# Nanobody design against a Eubacteriales 3H domain-containing protein

A loop proline marked the site on the target, a 3H domain-containing protein from Eubacteriales, and the starting nanobody surrounded its ring with mostly aromatic side chains. All structures and shifts in binding described here came from computation, not experiment.

Target sequence: MIATPRGYILAQKKTGLVRRIPCRHKAQEMKEEMEILVDNGCTILDVIVEHPVYGQLVGQLNASTRYDISEFLKKVEKSEAAPLCGLTGGVHLHTVVCPDETAYKRVTDELRARGFLYE

Starting nanobody: QVQLQESGGGLVQAGGSLRLSCAASGTIRGILYTGWYRQAPGKEREFVATIYNGGETEYADSVKGRFTISRDNAKNTVYLQMNSLKPEDTAVYYCAVLRFTDESTRYWGQGTQVTVSS

In silico complex, binder last:
Amino acid sequence: MIATPRGYILAQKKTGLVRRIPCRHKAQEMKEEMEILVDNGCTILDVIVEHPVYGQLVGQLNASTRYDISEFLKKVEKSEAAPLCGLTGGVHLHTVVCPDETAYKRVTDELRARGFLYE
Amino acid sequence: QVQLQESGGGLVQAGGSLRLSCAASGTIRGILYTGWYRQAPGKEREFVATIYNGGETEYADSVKGRFTISRDNAKNTVYLQMNSLKPEDTAVYYCAVLRFTDESTRYWGQGTQVTVSS
């Protein structure tokens, strides 16, 4: 193992179960949906919207904490990204990294209970 | 894995109406939306209308108020009612579905010709 000027941690990629989770919710529910994911130890890599006109639109997120979510939401509020969040009736896909299958199950169960899981 | 069968195209005079049908078969679980697109000779394919699984609809500006998309879940069929047709509506109309599961996949029909005489 080698430390570099950019730090030992930067050389390591996050490991775990990579899953795609189809979600549906209103724009104002985005914070709650994302918090379910990170509170269970998952990292949200992206948001994928399959737009009927523009095709696949991918936004990089890389959020692991509630702080990351808060910073993302401030950027969305102040930018032109708000139209993207409302596209496709609120249906989107998240690529997430979960620590294990148990965490993935907890996340999907909670998303389903809140009505955020698109199924 | 999803097969789409369009029907209902044809020749019609300006001001007339047609109803297109798109019947889906195969593995139809997880369809997010079904849409209609059209392509005139020498032009790029353009969006016409879409209906989402939850029933929400969207239309291109050029067809709003004239076209209506609808769905019959019992028949797994999506319709495009086209009223007040204009010569510029002449195109091959394609049905497409986006299937969402753990991946997203877009399926296309073969297309149906709509010709509106001036």

Residues are numbered sequentially along each chain, not by an antibody scheme. The proline, target Pro52, lay against binder Tyr33, Tyr37, Phe47 and Thr50. Nearby, target Glu50 met binder Tyr33, Leu98, Phe100 and Ser104. Binder Leu32 and Phe100 covered a patch formed by target Val91, Leu93 and Tyr118, while binder Glu56 made a salt bridge with target Arg24. Each round mutated the running best, initially this design.

## The Pro52 loop and the Glu50 strand

Round 1 changed Ile31 to Val and Tyr33 to Arg in CDR1, and Tyr52 to Thr in CDR2. Predicted affinity was far lower. Binder Tyr33 had hydrogen-bonded to the backbone of target Glu50 and His51 while resting on Pro52, a double role that a flexible, charged arginine may fill poorly. The variant could not be placed reliably, leaving each mutation's share unknown.

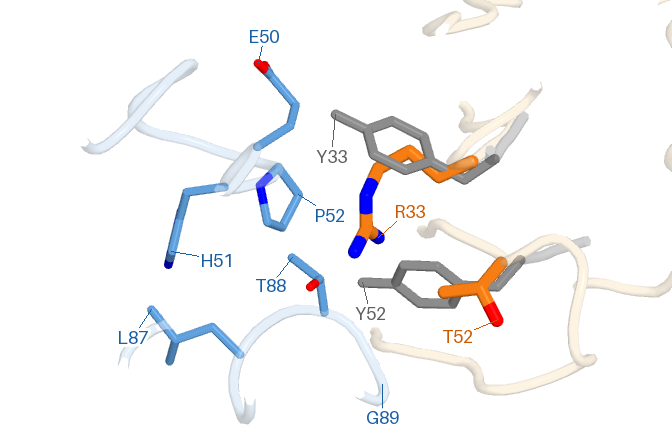
Tyr33 to Arg and Tyr52 to Thr near target Glu50, Pro52 and Thr88, with old side chains gray, new ones orange and target residues blue. Throughout, dashed lines are the polar contacts of just the one model drawn; the discussion ignores those that don't recur across predictions.

In round 2, the CDR3 mutations Leu98 to Lys and Phe100 to Leu lowered predicted affinity. Both original residues had leaned on target Glu50, and the phenylalanine also reached target Val91, His92 and Leu93. A lysine might be expected to pair with the glutamate, but no dependable model of the complex emerged to support that.

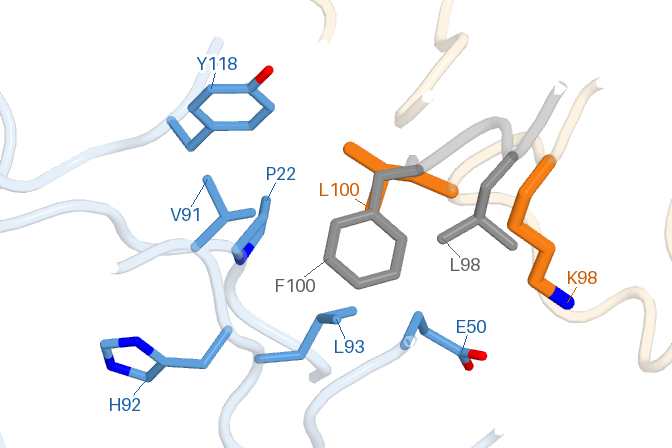
Phe100 to Leu and Leu98 to Lys beside target Glu50, Val91 and Leu93.

Round 3 paired Leu98 to Lys with Glu58 to Thr in CDR2, and predicted affinity was again lower. Binder Glu58 had only grazed target Pro52 and Thr88, and the new binding geometry was uncertain. The lysine common to both rounds suggested that position 98 preferred a nonpolar side chain, even beside an acid.

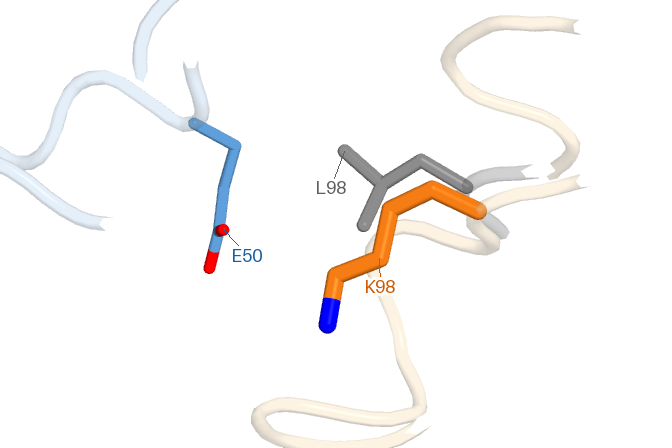
Leu98 to Lys next to target Glu50.

Ile31 to Thr and Tyr52 to Ala, in round 4, left predicted affinity essentially unchanged. Binder position 31 kept its hydrogen bond to target Tyr118, which used the binder's backbone. Alanine gave up the tyrosine's contact with target Thr88, so that contact appeared dispensable. Elsewhere, binder Tyr33 lost its hold on target Glu50 and binder Phe100 reached target Pro22. The starting design remained the running best.

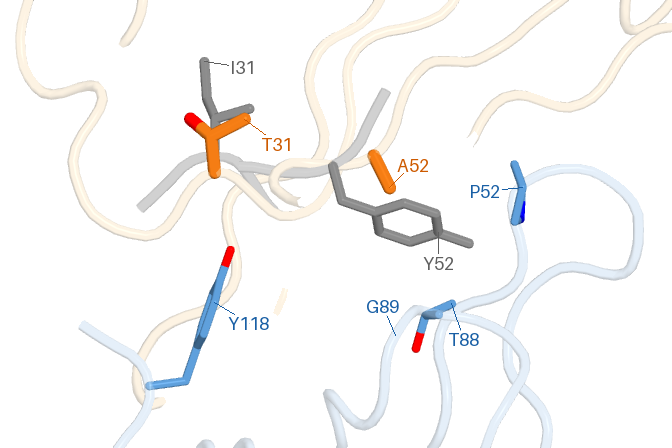
Tyr52 to Ala and Ile31 to Thr with target Pro52, Thr88 and Tyr118.

## CDR1 and the Val91 patch

Round 5 changed Leu32 to Tyr and Phe100 to Ile, and predicted affinity was far higher. Binder Tyr32 stayed on target Val91 but left Tyr118. Binder Ile100 took up target Tyr118 and kept Val91 and Leu93, without the phenylalanine's contacts to Glu50 and His92. A compact, branched side chain may have fitted this hydrophobic patch better, although neither mutation was tested alone. Both entered the running best.

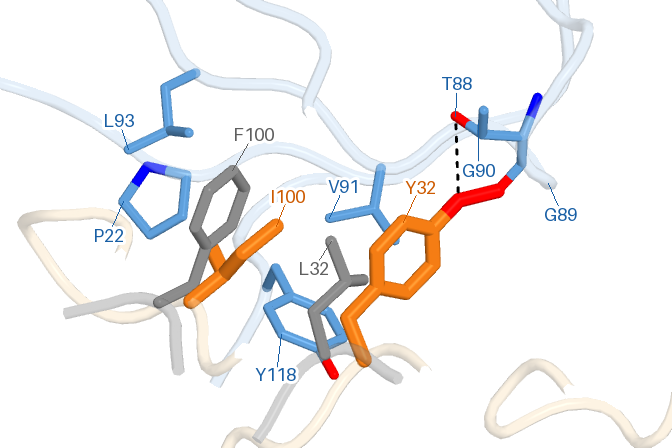
Phe100 to Ile and Leu32 to Tyr against target Val91, Leu93 and Tyr118.

With Tyr32 to Glu, Tyr33 to Arg and Ile100 to Thr, round 6 gave much lower predicted affinity. Charged or polar groups replaced side chains that had covered target Pro52, Val91 and Leu93. Loss of that nonpolar cover was a plausible cause, though the variant's position on the target was unresolved.

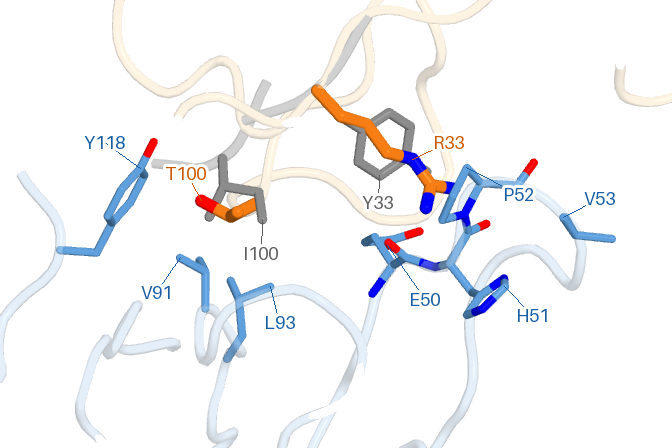
Ile100 to Thr and Tyr33 to Arg, laid onto the earlier design's pose, near target Glu50, Pro52, Val91 and Leu93.

Round 7 combined Gly30 to Ile, Tyr33 to Asn and Thr101 to Ile, and predicted affinity fell steeply. Binder Gly30 and Thr101 had sat at the margins, whereas Tyr33 had lain along target Glu50, His51 and Pro52. Asparagine was probably too short to replace it, but no trustworthy structure was available to confirm this.

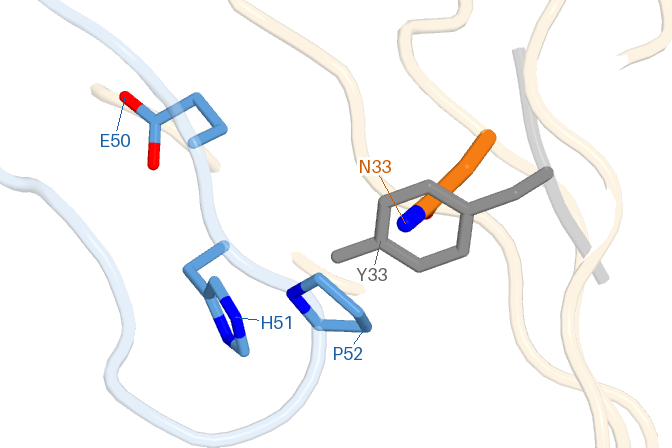
Tyr33 to Asn beside target Glu50, His51 and Pro52.

Round 8, Tyr33 to Leu with Asn53 to Ser, came out lower in predicted affinity. Leucine still lay against target Pro52, but its side chain could not hydrogen-bond to the neighboring backbone. In CDR2, serine lost the asparagine's hydrogen bond to target Tyr118. Either polar loss could have mattered.

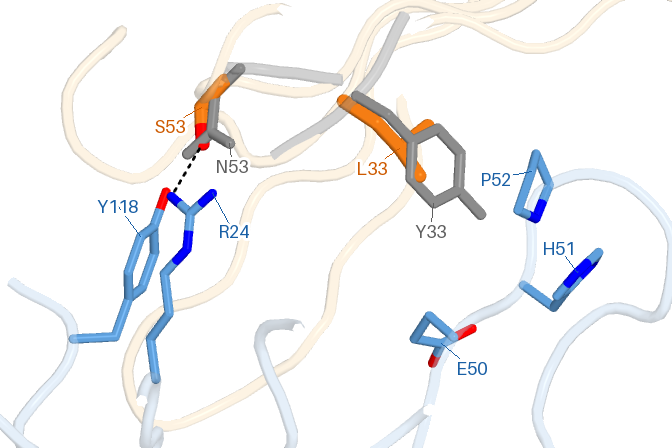
Tyr33 to Leu and Asn53 to Ser with target Glu50, His51, Pro52 and Tyr118.

## CDR2 and the arginines at the rim

Round 9 introduced Gly30 to Asn and Asn53 to Asp, which raised predicted affinity. Binder Asp53 traded the hydrogen bond to target Tyr118 for a salt bridge with target Arg24, while binder Asn30 only brushed target Tyr118 and Glu119. The new charge pair offered a reasonable explanation, but its effect was not isolated. Both mutations were carried forward.

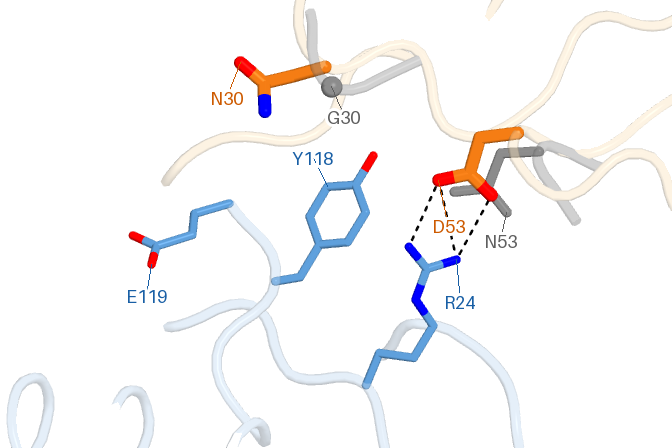
Asn53 to Asp and Gly30 to Asn near target Arg24, Tyr118 and Glu119.

After Gly54 to Asn, Leu98 to Met and Asp102 to Thr in round 10, predicted affinity was higher again. Binder Asn54 made no lasting contact, Met98 lay on target Glu50 as leucine had, and Thr102 skimmed target Arg20, Pro22 and Tyr104. These contacts did not explain the gain. It may have been indirect, since binder Tyr32 now reached target Gly90 and binder Tyr52 settled on target Pro52. All three mutations joined the running best.

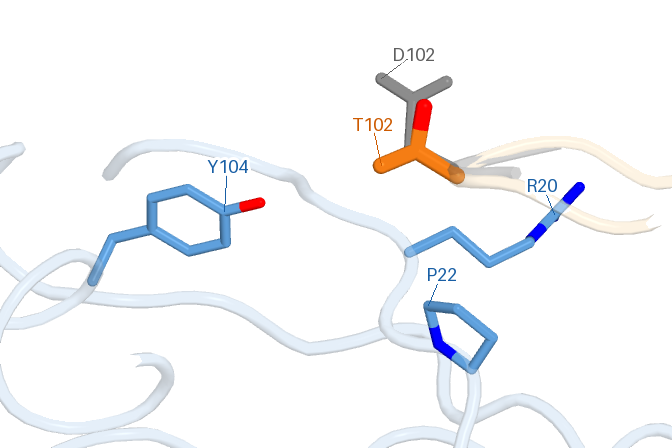
Asp102 to Thr beside target Arg20, Pro22 and Tyr104.

Round 11 changed Tyr52 to Asp and Thr101 to Leu, giving far lower predicted affinity. A charge replaced the ring beside target Pro52, and a bulkier residue replaced a threonine lightly touching target Pro22 and Leu93. Alanine had been tolerated at binder position 52 in an earlier background, so the added charge or bulk seemed likelier causes than the missing ring. The new contacts could not be modelled with confidence.

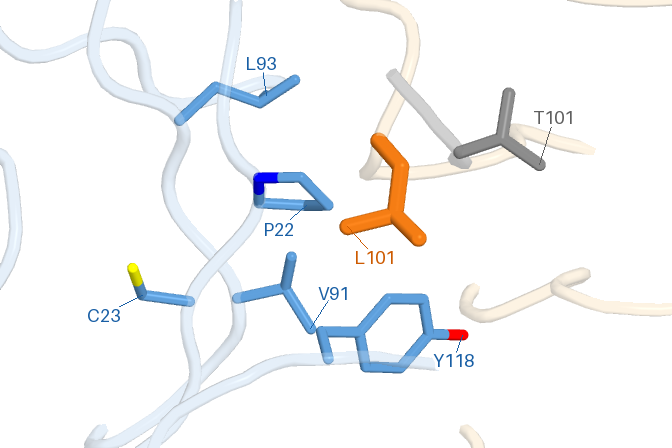
Thr101 to Leu, laid onto the earlier design's pose, near target Pro22, Val91 and Leu93.

## Where CDR1 and CDR3 meet the target strands

In round 12, Tyr33 to His and Ser104 to Gly sharply lowered predicted affinity. Histidine kept the contact with target Pro52 and the bond to the Glu50 backbone, but lost the bond to His51 and the packing against Glu50. Glycine removed the serine's hydrogen bond to that same glutamate. Together they probably loosened the grip on this strand.

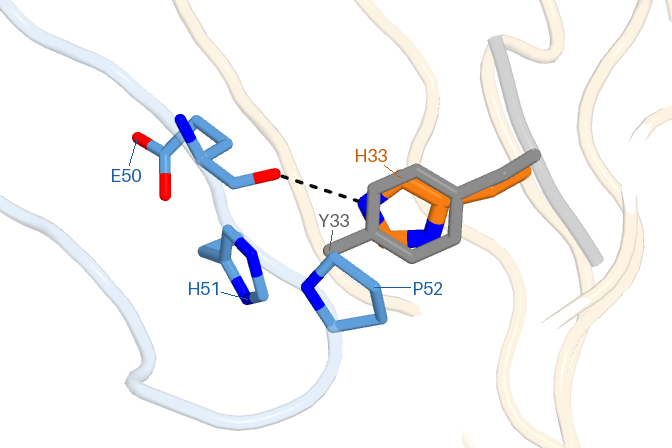
Tyr33 to His with target Glu50, His51 and Pro52.

Round 13 tried Thr102 to Leu and Glu103 to Tyr, and predicted affinity was lower. Both CDR3 positions remained peripheral, the first near target Arg20 and Tyr104 and the second near target Leu93. The larger side chains found no firm packing, and the contacts gave no clear reason for the decline.

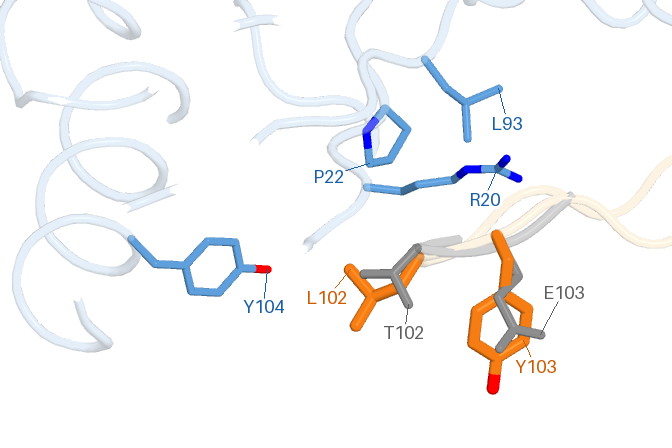
Thr102 to Leu and Glu103 to Tyr near target Arg20, Leu93 and Tyr104.

Ile100 to Phe and Thr101 to Met, in round 14, left predicted affinity far lower. Phenylalanine added contacts with target Pro22 and His92, while methionine stayed marginal. However, binder Tyr32 shifted its hydrogen bonding from the backbone of target Val91 to Thr88, and binder Tyr33 lost its bond to the target Glu50 backbone. The larger ring may have widened its own footprint at the expense of CDR1.

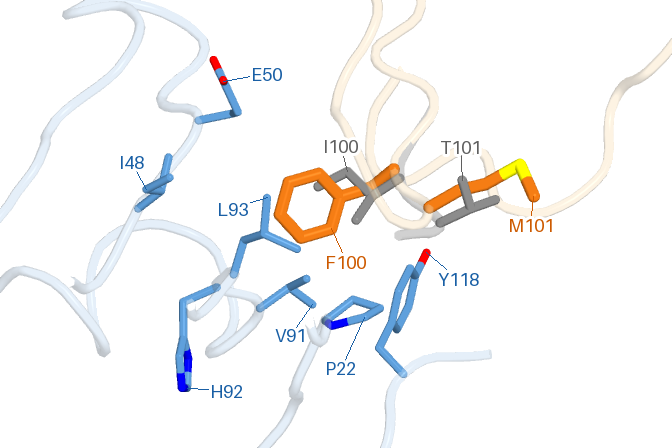
Ile100 to Phe and Thr101 to Met against target Pro22, Glu50, Val91, His92 and Leu93.

Round 15 made Tyr32 to Phe and Ser104 to Val, with lower predicted affinity as the result. Each mutation removed a hydroxyl, and the hydrogen bonds to the target Val91 backbone and to target Glu50 disappeared. New packing against target Thr88 and Leu93 apparently did not compensate.

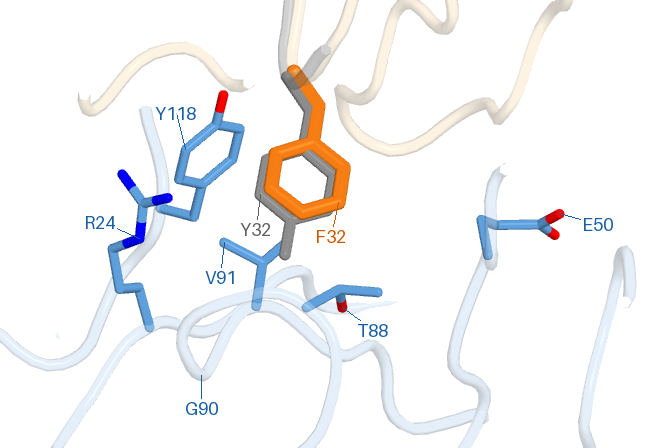
Tyr32 to Phe beside target Thr88, Gly90 and Val91.

For round 16, Asn30 to Trp, Met98 to Leu and Thr102 to Leu together reduced predicted affinity. Tryptophan remained at the fringe of target Tyr118 and Glu119, and binder Leu98 kept the contact with target Glu50. The contacts changed too little to explain the result, though Thr102 to Leu was shared with round 13.

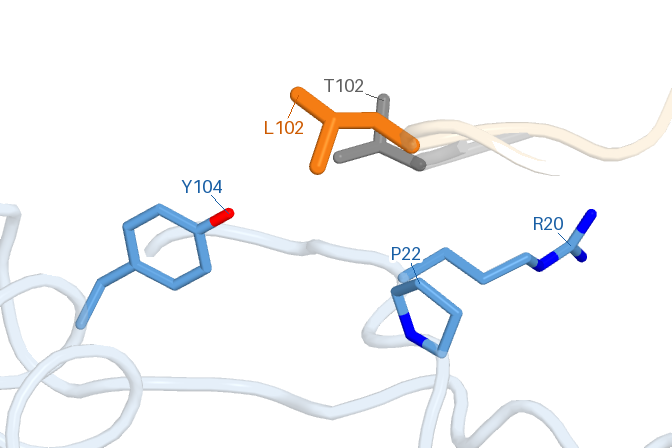
Thr102 to Leu with target Arg20, Pro22 and Tyr104.

Round 17 changed Tyr32 to Leu, Ile100 to Phe and Thr102 to Pro. Predicted affinity was lower. Leucine still touched target Val91 but lost the bond to its backbone and the contact with Gly90. Phenylalanine again spread more widely, and proline settled against target Arg20 and Pro22. Undoing the round 5 pair seemed to cost more than this extra packing returned.

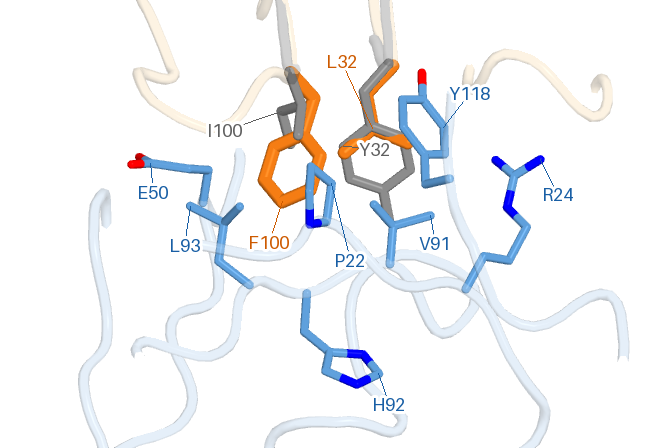
Ile100 to Phe and Tyr32 to Leu near target Pro22, Val91, Leu93 and Tyr118.

In round 18, Tyr32 to His and Tyr33 to Val produced much lower predicted affinity. Valine made no stable contact with the target, and binder Phe47 came away from target Pro52. Histidine formed hydrogen bonds to target Thr88 and the Glu50 backbone, and neighboring CDR1 residues bonded to target Tyr118, but these gains apparently could not replace the enclosure of the proline.

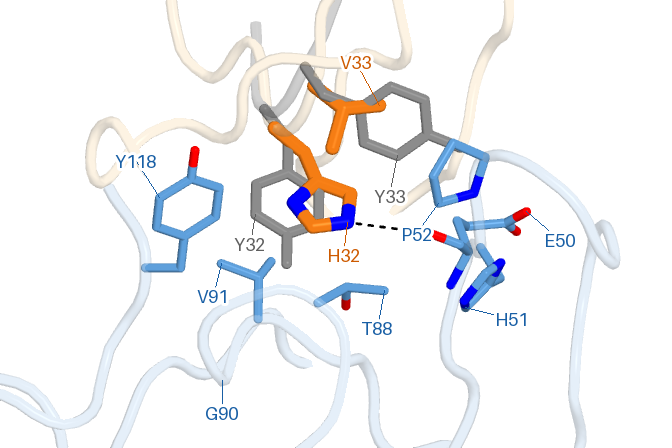
Tyr32 to His and Tyr33 to Val with target Glu50, Pro52, Thr88 and Val91.

## The whole interface

The best design overall came from round 10, with far higher predicted affinity than the start and a confidently modelled interface. It carried Gly30 to Asn, Leu32 to Tyr, Asn53 to Asp, Gly54 to Asn, Leu98 to Met, Phe100 to Ile and Asp102 to Thr.

Final nanobody: QVQLQESGGGLVQAGGSLRLSCAASGTIRNIYYTGWYRQAPGKEREFVATIYDNGETEYADSVKGRFTISRDNAKNTVYLQMNSLKPEDTAVYYCAVMRITTESTRYWGQGTQVTVSS

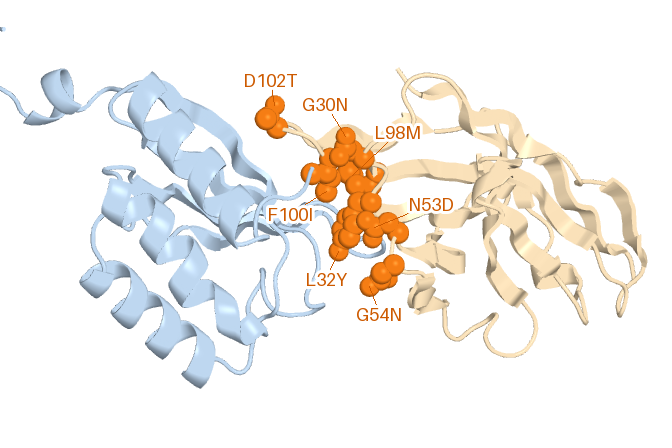
The final complex, with the target pale blue, the binder pale orange and side chains that differ from the start as orange spheres.

The predictions favored an aromatic enclosure for target Pro52, built from binder Tyr33, Tyr52 and the framework residues Tyr37 and Phe47, with Thr50 alongside. Tyr33 combined packing with hydrogen bonds to the target backbone, and every variant replacing it fared worse, though always with other mutations present. On the Val91 patch, the predictions favored tyrosine at binder position 32 together with isoleucine at 100. They also favored aspartate at binder position 53 facing target Arg24, and a nonpolar residue at 98 with a small hydrogen-bonding serine at 104 around target Glu50.

The changes to avoid, by the same predictions, were new charges at binder positions 32, 33, 52 and 98, loss of the hydroxyls at 32, 33 and 104, phenylalanine at 100, and larger hydrophobic residues along 101 to 103. Broader contact did not reliably raise predicted affinity, and the favored designs paired close packing with hydrogen bonds to the target backbone.